The target was an antitoxin SocA-like Panacea domain-containing protein from Bacteroidota, possibly a single domain of it. Its binding site combined an acidic loop, a helix bearing exposed hydrophobic side chains, and a neighbouring patch of mixed polar and nonpolar residues.

Target sequence: MQSGEIYTKNQIDKLGNALIYLCEKMQSVGEPVSKTHLLKLVFIIEEIAVKKYGIPFFDLRFDVWKLGPVSKDLFVELSEEPDLLAPYITRQVVNGNVYIQAKKEFSDDEFNDKEVELLEEISKRFLYCTANELINFTHRSDSIWYRTALKNDVLHLLEKGQMTTTNIEIPLHEIIEDDEEKLALYRNHKEFIAFSKSLKS

Starting minibinder, 75 residues: SRQERRIKYLKRRFAAFKEVYELYTGESTFDEYFSLDDDANFTARPFNTPYAPLLDLFKRYMELKVKLADSEDNN

Structure prediction before any mutation:
């Protein structure tokens, strides 16, 4: 039925403010913000954060879909009126297209300097990319999406359109599987997050 | 400023960890084991309590957050 995922206040605040940052950057150059842009940028940030620092940025679950990696819970939040993200973003429908707008100014309370730098780098690099260009980037042969789809023998089904979504989780730790120091940081982080989520729900 | 962001970030992490501890244990003893000063210098003191494994997890996680906030030394 539902994902059953539990989100901490800090996790939601970090995600919400990252979405605000991305929306403000795109809006500042006159670009509308689509759901697909945000879904892909959120994953790209996560993938690069794990690669660079060993630590996930958002701690979201991502699944292998035909159009690239997707957080199902974020997909629902952006496809309908936001619930958890309602304080941060709103939906606007223009000519049948759904666009996302920031409801308040970016707050960096949940971010260290490296994380703010990453948001800036990703925004600068991908600000003018179309949704299709972002999807294509997530499909690159050296991406964790591609490797996961191949290892689970679903890549060809997704390419042929015989399968459009899956419940196959992208194992973010495999981005750094050959880096013992980053793996240790990753595991320590996940242990604490798992404990924090096990408290009261 | 970068220093203001670092202090704010570490203070928020510290407050969140304190909340987790107090929720789990029902005790108000967190400040006996940990402090974060006005410049966000983290101190962990010796502890001997049934909650030692949780306190050790928190210590390791907080030290990780300090390291990441200060990682100008990592290339």
């Amino acid at each position: 039925m539902q994902s059953g995922e539990i989100y901490t206040k800090n996790q939601i605040d970090k995600l919400g403010n990252a979405l605000i940052y991305l929306c403000e950057k795109m809006q500042s150059v006159g670009e509308p913000v689509s759901k697909t842009h945000l879904l892909k940028l959120v994953f790209i940030i996560e993938e690069i954060a794990v690669k660079k620092y060993g630590i996930p940025f958002f701690d979201l679950r991502f699944d292998v879909w035909k159009l690239g990696p997707v957080s199902k819970d974020l997909f629902v939040e952006l496809s309908e009126e936001p619930d958890l993200l309602a304080p941060y973003i709103t939906r606007q429908v223009v000519n049948g297209n759904v666009y996302i707008q920031a409801k308040k100014e970016f707050s960096d309370d949940e971010f260290n300097d490296k994380e703010v730098e990453l948001l800036e780098e990703i925004s600068k690099r991908f600000l003018y990319c179309t949704a299709n260009e972002l999807i294509n980037f997530t499909h690159r042969s050296d991406s964790i999406w591609y490797r996961t789809a191949l290892k689970n023998d679903v890549l060809h089904l997704l390419e042929k359109g015989q399968m459009t979504t899956t419940n196959i989780e992208i194992p973010l730790h495999e981005i750094i599987e050959d880096d013992e120091e980053k793996l240790a940081l990753y595991r320590n982080h996940k242990e604490f997050i798992a404990f924090s989520k096990s408290l009261k729900s | 400023s970068r220093q203001e962001r670092r202090i704010k970030y570490l203070k928020r992490r510290f407050a969140a960890f304190k909340e987790v501890y107090e929720l789990y244990t029902g005790e108000s003893t967190f400040d006996e084991y940990f402090s974060l000063d006005d410049d966000a210098n983290f101190t962990a003191r010796p502890f001997n309590t049934p909650y030692a494994p949780l306190l050790d997890l928190f210590k390791r996680y907080m030290e990780l957050k300090v390291k990441l906030a200060d990682s100008e030394d990592n290339n």

Nothing was measured in the laboratory: all structures and effects on binding were computed.

The starting binder met the site with two helices. The basic beginning of helix 1 faced the target's acidic stretch from D108 to D113, while its later residues lay against target F192, F195 and L199. Helix 2 followed the same target helix from F195 back to E181. Each trial was compared with the parent sequence, meaning the best design up to that point.

Trial 1 made the substitution R12H in binder helix 1, and predicted affinity decreased. The arginine had formed salt bridges with target D13 and E110, rested against D109 and hydrogen-bonded to its backbone. Histidine is shorter and mostly uncharged, so it probably served this acidic cluster less well. The variant could not be placed reliably on the target, leaving its contacts unknown.

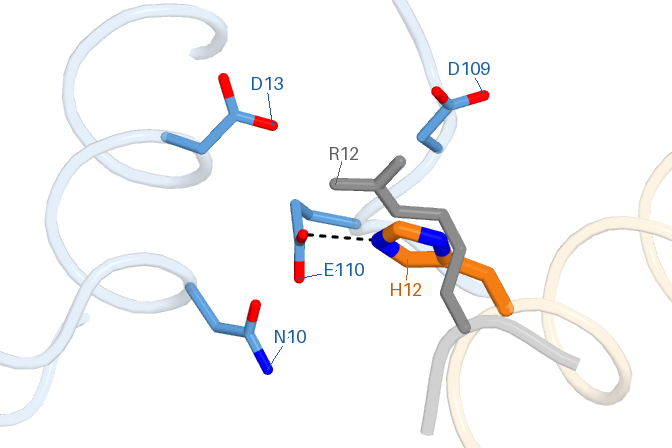
R12H, with the old side chain in gray, the new one in orange, and target N10, D13, D109 and E110 in blue. Dashes in these pictures mark polar contacts in a single prediction; only those that persist from model to model count as bonds in the text.

Trial 2 combined R12W with Y61V, a pair predicted to be very harmful. Tryptophan removed the charge facing the acidic loop, and valine replaced a helix 2 ring that had lain against target H189 and F192. No dependable structure emerged, and either substitution, or both, could have been responsible.

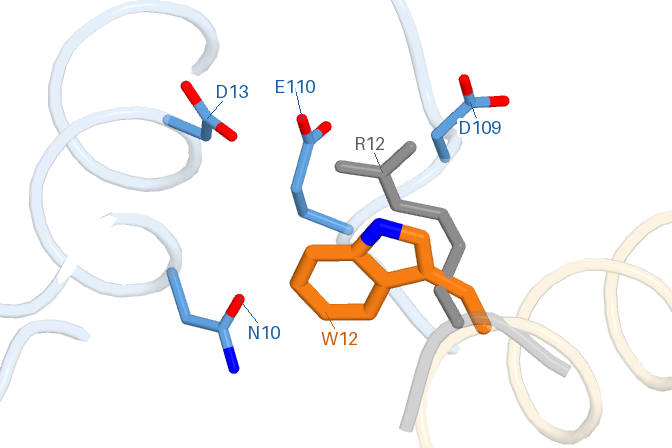
R12W beside target D13, D109 and E110.

In trial 3, L23W gave what was expected to be a weaker binder. This helix 1 leucine had only grazed target L199. There may have been too little room for a bulky indole, but the modelled complex was too uncertain to show the cause.

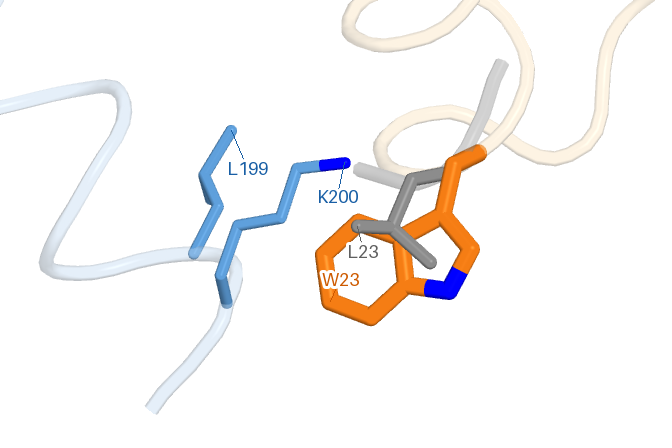
L23W near target L199 and K200.

Trial 4 introduced R12S, and predicted affinity fell sharply. Serine can form hydrogen bonds, but it has neither the length nor the charge with which arginine had linked target D13 and E110. That explanation rested on chemistry alone, since the binder's placement was unresolved.

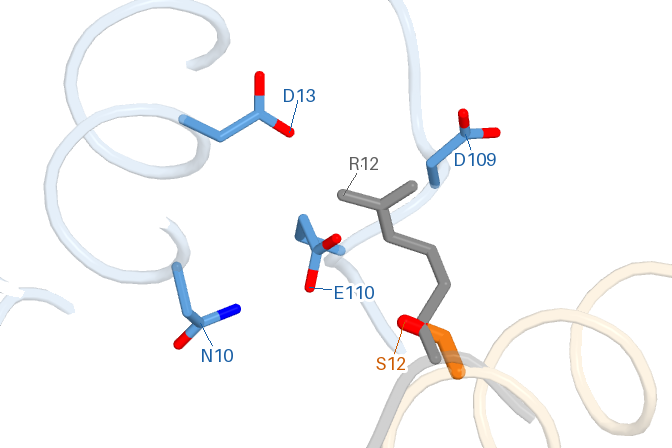
R12S with target D13, D109 and E110.

R12G, in trial 5, was predicted to be very harmful as well. Glycine left no side chain to meet the target's carboxylates, and its flexibility may also have loosened helix 1. Again, no trustworthy bound arrangement was obtained.

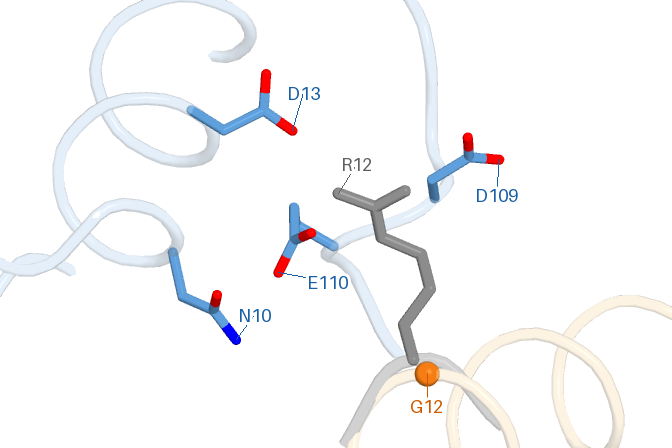
R12G opposite target D13, D109 and E110.

With R12Q in trial 6, the design was expected to be a much weaker binder, and its position on the target was uncertain. Glutamine is fairly long and donates hydrogen bonds, yet it is neutral. Together, the replacements suggested that the acidic cluster called for a positive charge on a long side chain.

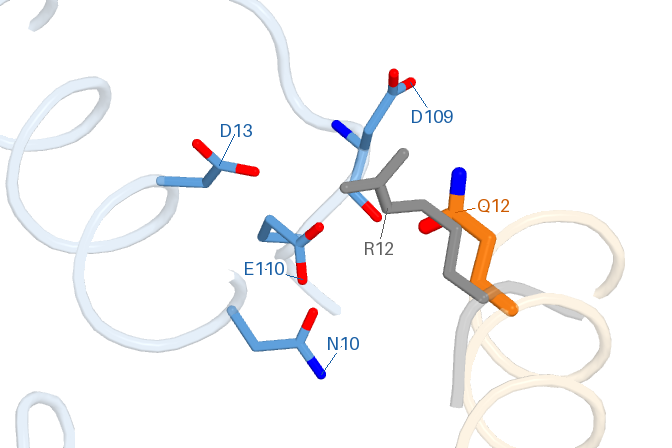
R12Q alongside target D13, D109 and E110.

Trial 7 placed L57F in helix 2, which lowered predicted affinity. Leucine had fitted against target E191 and F192. Phenylalanine is also hydrophobic, but its larger, rigid ring may have suited that space poorly. Without a reliable complex, the new contacts could not be read.

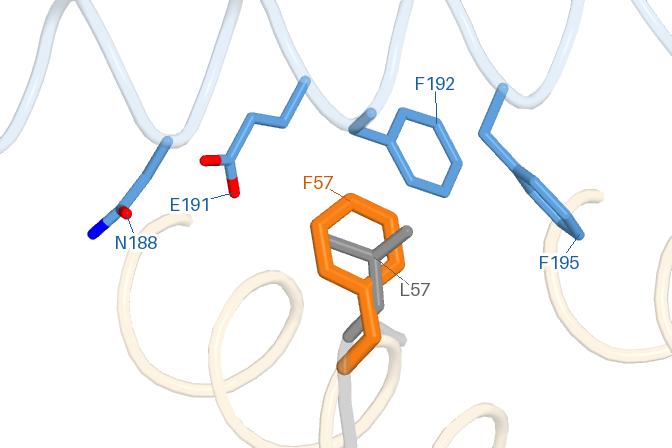
L57F among target N188, E191, F192 and F195.

The substitution in trial 8, S28D, was predicted to be harmless but brought no gain. Neither residue made lasting contact with the target from this binder loop, which probably explained the indifference. The starting design remained the parent sequence.

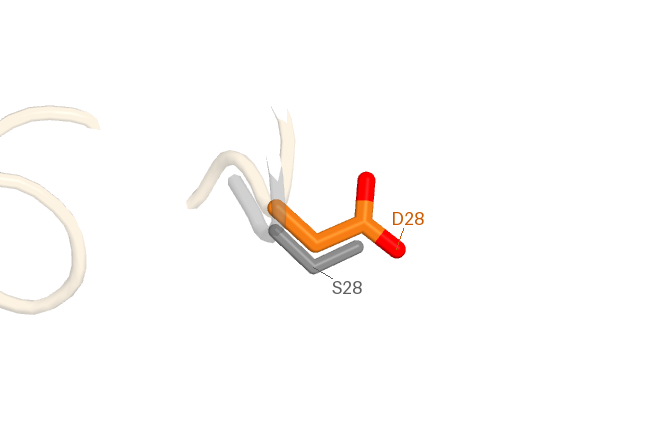
S28D in a binder loop, with no target residue close enough to be drawn.

Trial 9 tested L68Y near the end of helix 2, and predicted affinity increased greatly. Leucine had merely brushed target I55, N112 and K114. Tyrosine settled against Y53, I55, K114 and E115, with a backbone hydrogen bond to K114 and a hydrogen bond to E115. Binder L64 also gained contact with target N188. A ring tipped with a hydroxyl apparently suited this mixed patch, covering nonpolar surface while satisfying polar groups. L68Y was carried forward into the parent sequence.

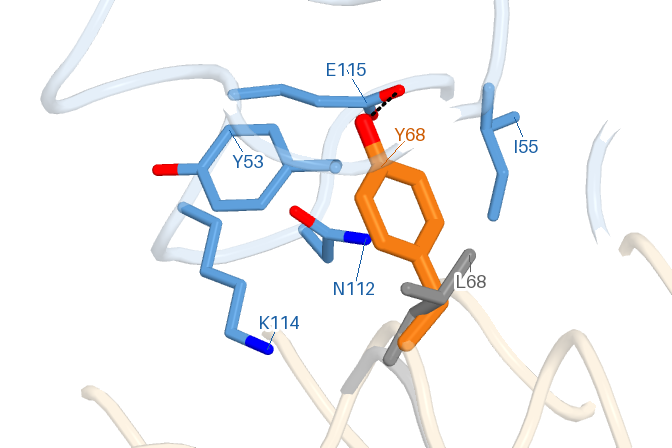
L68Y with target Y53, I55, N112, K114 and E115.

Y24I, in trial 10, was predicted to be strongly harmful. The helix 1 tyrosine had spanned target F195 and L199, whereas isoleucine reached only L199. Binder V20 and F58 also lost touch with F195, and binder R60 lost its backbone hydrogen bond to target N188. The ring therefore seemed to support packing beyond its own contacts.

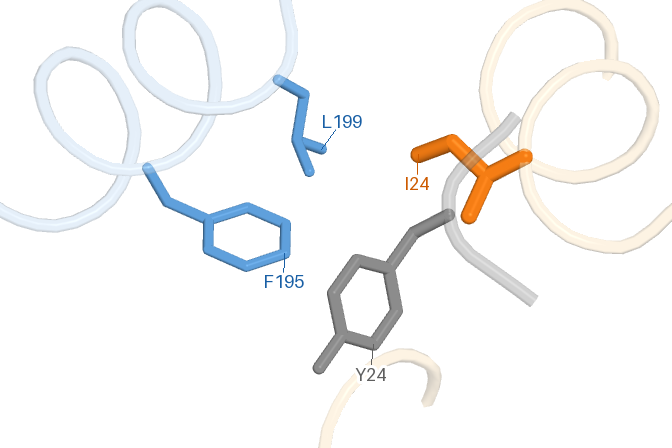
Y24I beside target F195 and L199.

Trial 11 paired F58I with L64F in helix 2, yielding an expected weaker binder. Position 58 kept target F192 but lost F195, and position 64 kept I55 and L185 but lost N188. The backbone hydrogen bond between binder R60 and target N188 also disappeared. New contacts from binder V20 to target F192 and S196 evidently did not compensate, though the effects of the two substitutions could not be separated.

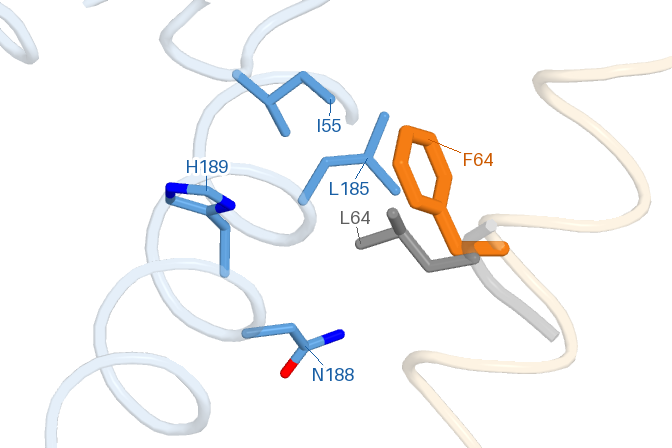
L64F near target I55, L185, N188 and H189.

In trial 12, V20S decreased predicted affinity. Valine had pressed against target F195 from helix 1, while serine only skimmed L199 and K200. Binder Y24 and F58 lost F195 too, and binder L57 lost F192. A small polar residue here probably unsettled the surrounding hydrophobic cluster.

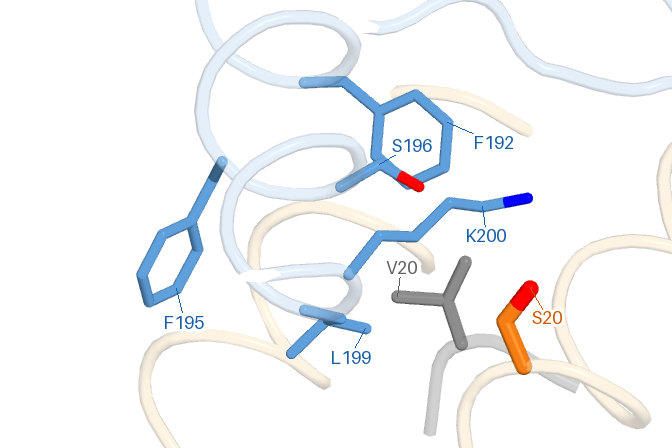
V20S with target F192, F195, S196, L199 and K200.

Trial 13, Y24F, left predicted affinity essentially unchanged. Phenylalanine covered target F195 and L199 just as tyrosine had. Set beside Y24I, this implied that the aromatic ring mattered and the hydroxyl was dispensable. The parent sequence kept Y24.

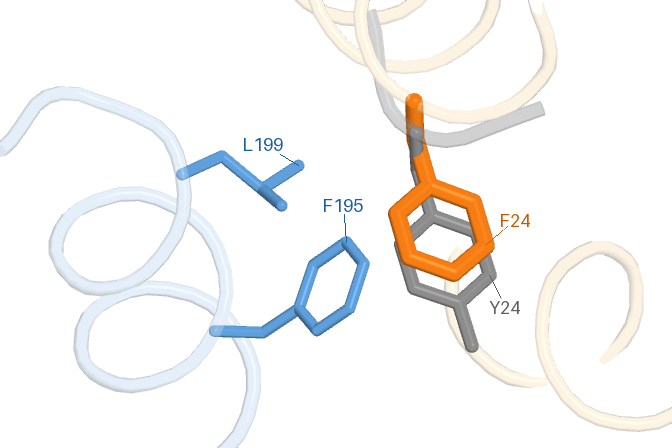
Y24F next to target F195 and L199.

Y68W was tested in trial 14 and predicted to be harmful. Tryptophan still lay against target Y53, I55, K114 and E115, but the hydrogen bonds to K114 and E115 were gone, as was the salt bridge from binder K67 to target E181. At this position, unlike position 24, an aromatic surface alone appeared insufficient.

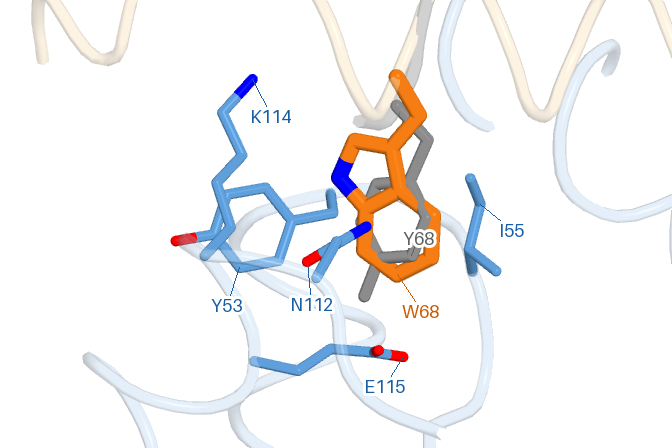
Y68W among target Y53, I55, N112, K114 and E115.

Trial 15 brought F17A and L64S together, and the pair was predicted to be very helpful. Alanine in helix 1 still touched target F192. Serine in helix 2 exchanged leucine's packing against I55, L185 and N188 for a hydrogen bond to N188. Binder V20 gained target F192 and S196, binder R60 traded its backbone hydrogen bond to N188 for packing there, and binder L57 and F58 lost F195. Smaller side chains may have let the helices seat more comfortably, but neither substitution was tested alone. Both entered the parent sequence.

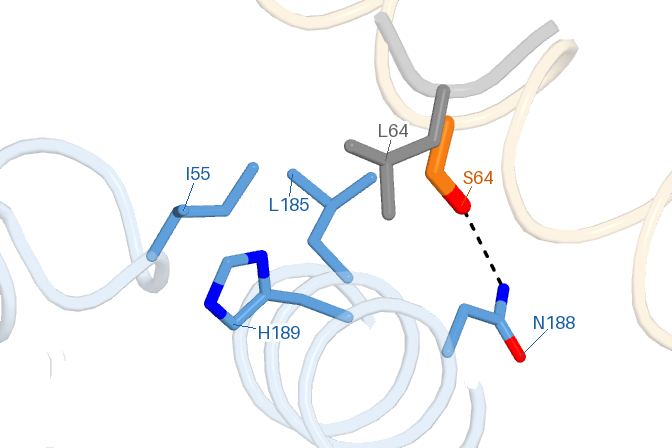
L64S beside target I55, L185, N188 and H189.

With F58L in trial 16, the design was expected to be a stronger binder. Leucine contacted target F192 as phenylalanine had, so the differences lay elsewhere: binder V20 gained target L199 and binder L57 regained F195, while binder A17 lost F192. The smaller residue perhaps let its neighbours pack better. Isoleucine had been tried here only alongside L64F and in an earlier parent sequence, so it offered no clean comparison. F58L was retained.

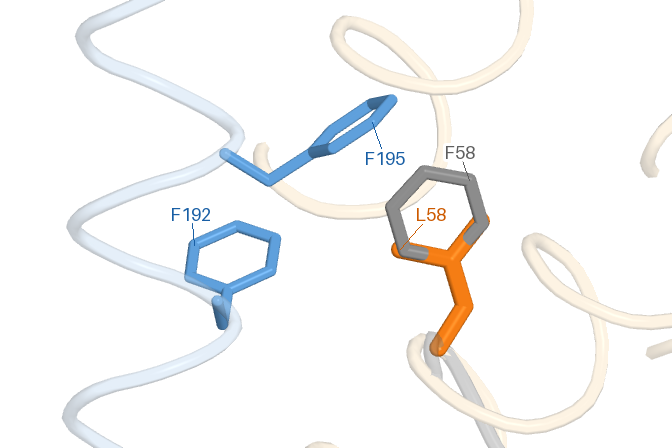
F58L near target F192 and F195.

Trial 17 made L57K, and predicted affinity decreased. Lysine kept contact with target E191 and formed a salt bridge to it, but gave up leucine's contacts with F192 and F195. Binder A16 and L23 gained target F192 and K200, respectively. However, binder K8 lost its packing against D109, R12 its hydrogen bond to the D109 backbone, and R60 its hydrogen bond to N188. The new charge pair was probably a poor exchange for hydrophobic burial.

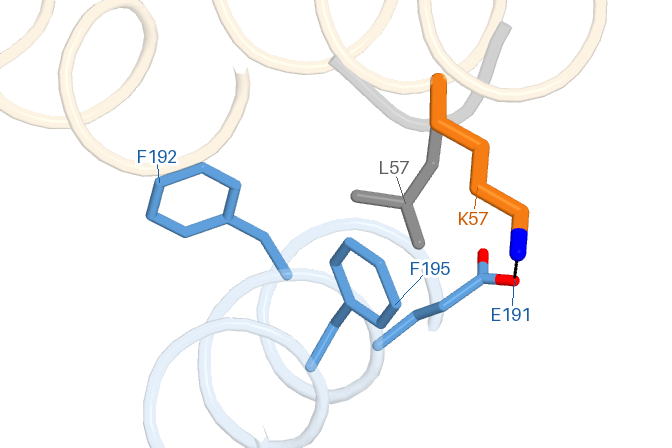
L57K with target E191, F192 and F195.

Trial 18 repeated Y68W in the updated parent sequence, where it was again predicted to be harmful. Tryptophan preserved the packing against target Y53, I55, N112, K114 and E115 but lacked tyrosine's hydrogen bonds. Binder S71 also lost a hydrogen bond to K114, and binder R5 its contact with F111. The same result in two backgrounds strengthened the inference that tyrosine's polar contacts mattered.

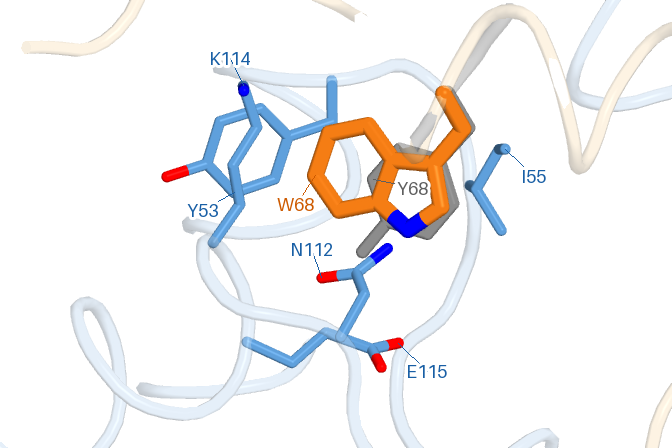
Y68W alongside target Y53, I55, N112, K114 and E115.

The best design overall came from trial 16. It carried F17A, F58L, L64S and L68Y, and was expected to be a much stronger binder than the starting design, with a confidently modelled interface.

Final sequence: SRQERRIKYLKRRFAAAKEVYELYTGESTFDEYFSLDDDANFTARPFNTPYAPLLDLLKRYMESKVKYADSEDNN

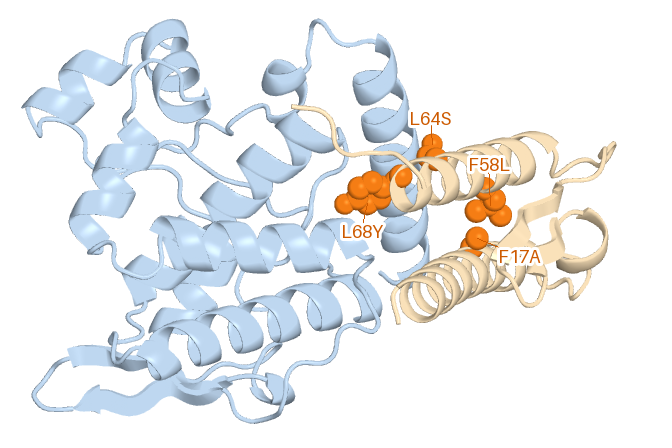
The whole final complex, with the target in pale blue, the binder in pale orange, and side chains that differ from the start as orange spheres.

For this target, the predictions favored a binder that matched each part of the site with its own chemistry. At the acidic loop, they favored arginine at binder position 12, reaching target D13, D109 and E110. Binder R2, R5, K8 and R13 formed further salt bridges nearby, although those positions were never varied. At the mixed patch around target Y53, I55, K114 and E115, they favored tyrosine at position 68, which supplied both packing and hydrogen bonds.

Along target F192, F195 and L199, the predictions favored hydrophobic side chains of fitting size: valine at binder position 20, tyrosine or phenylalanine at 24, and leucine at 57 and 58. Alanine at 17 and serine at 64, the latter hydrogen-bonded to target N188, were favored as a pair. The changes predicted to be worth avoiding were replacing R12, removing the ring at 24, introducing serine at 20 or lysine at 57, and adding aromatic bulk with tryptophan at 23 or 68 or phenylalanine at 57.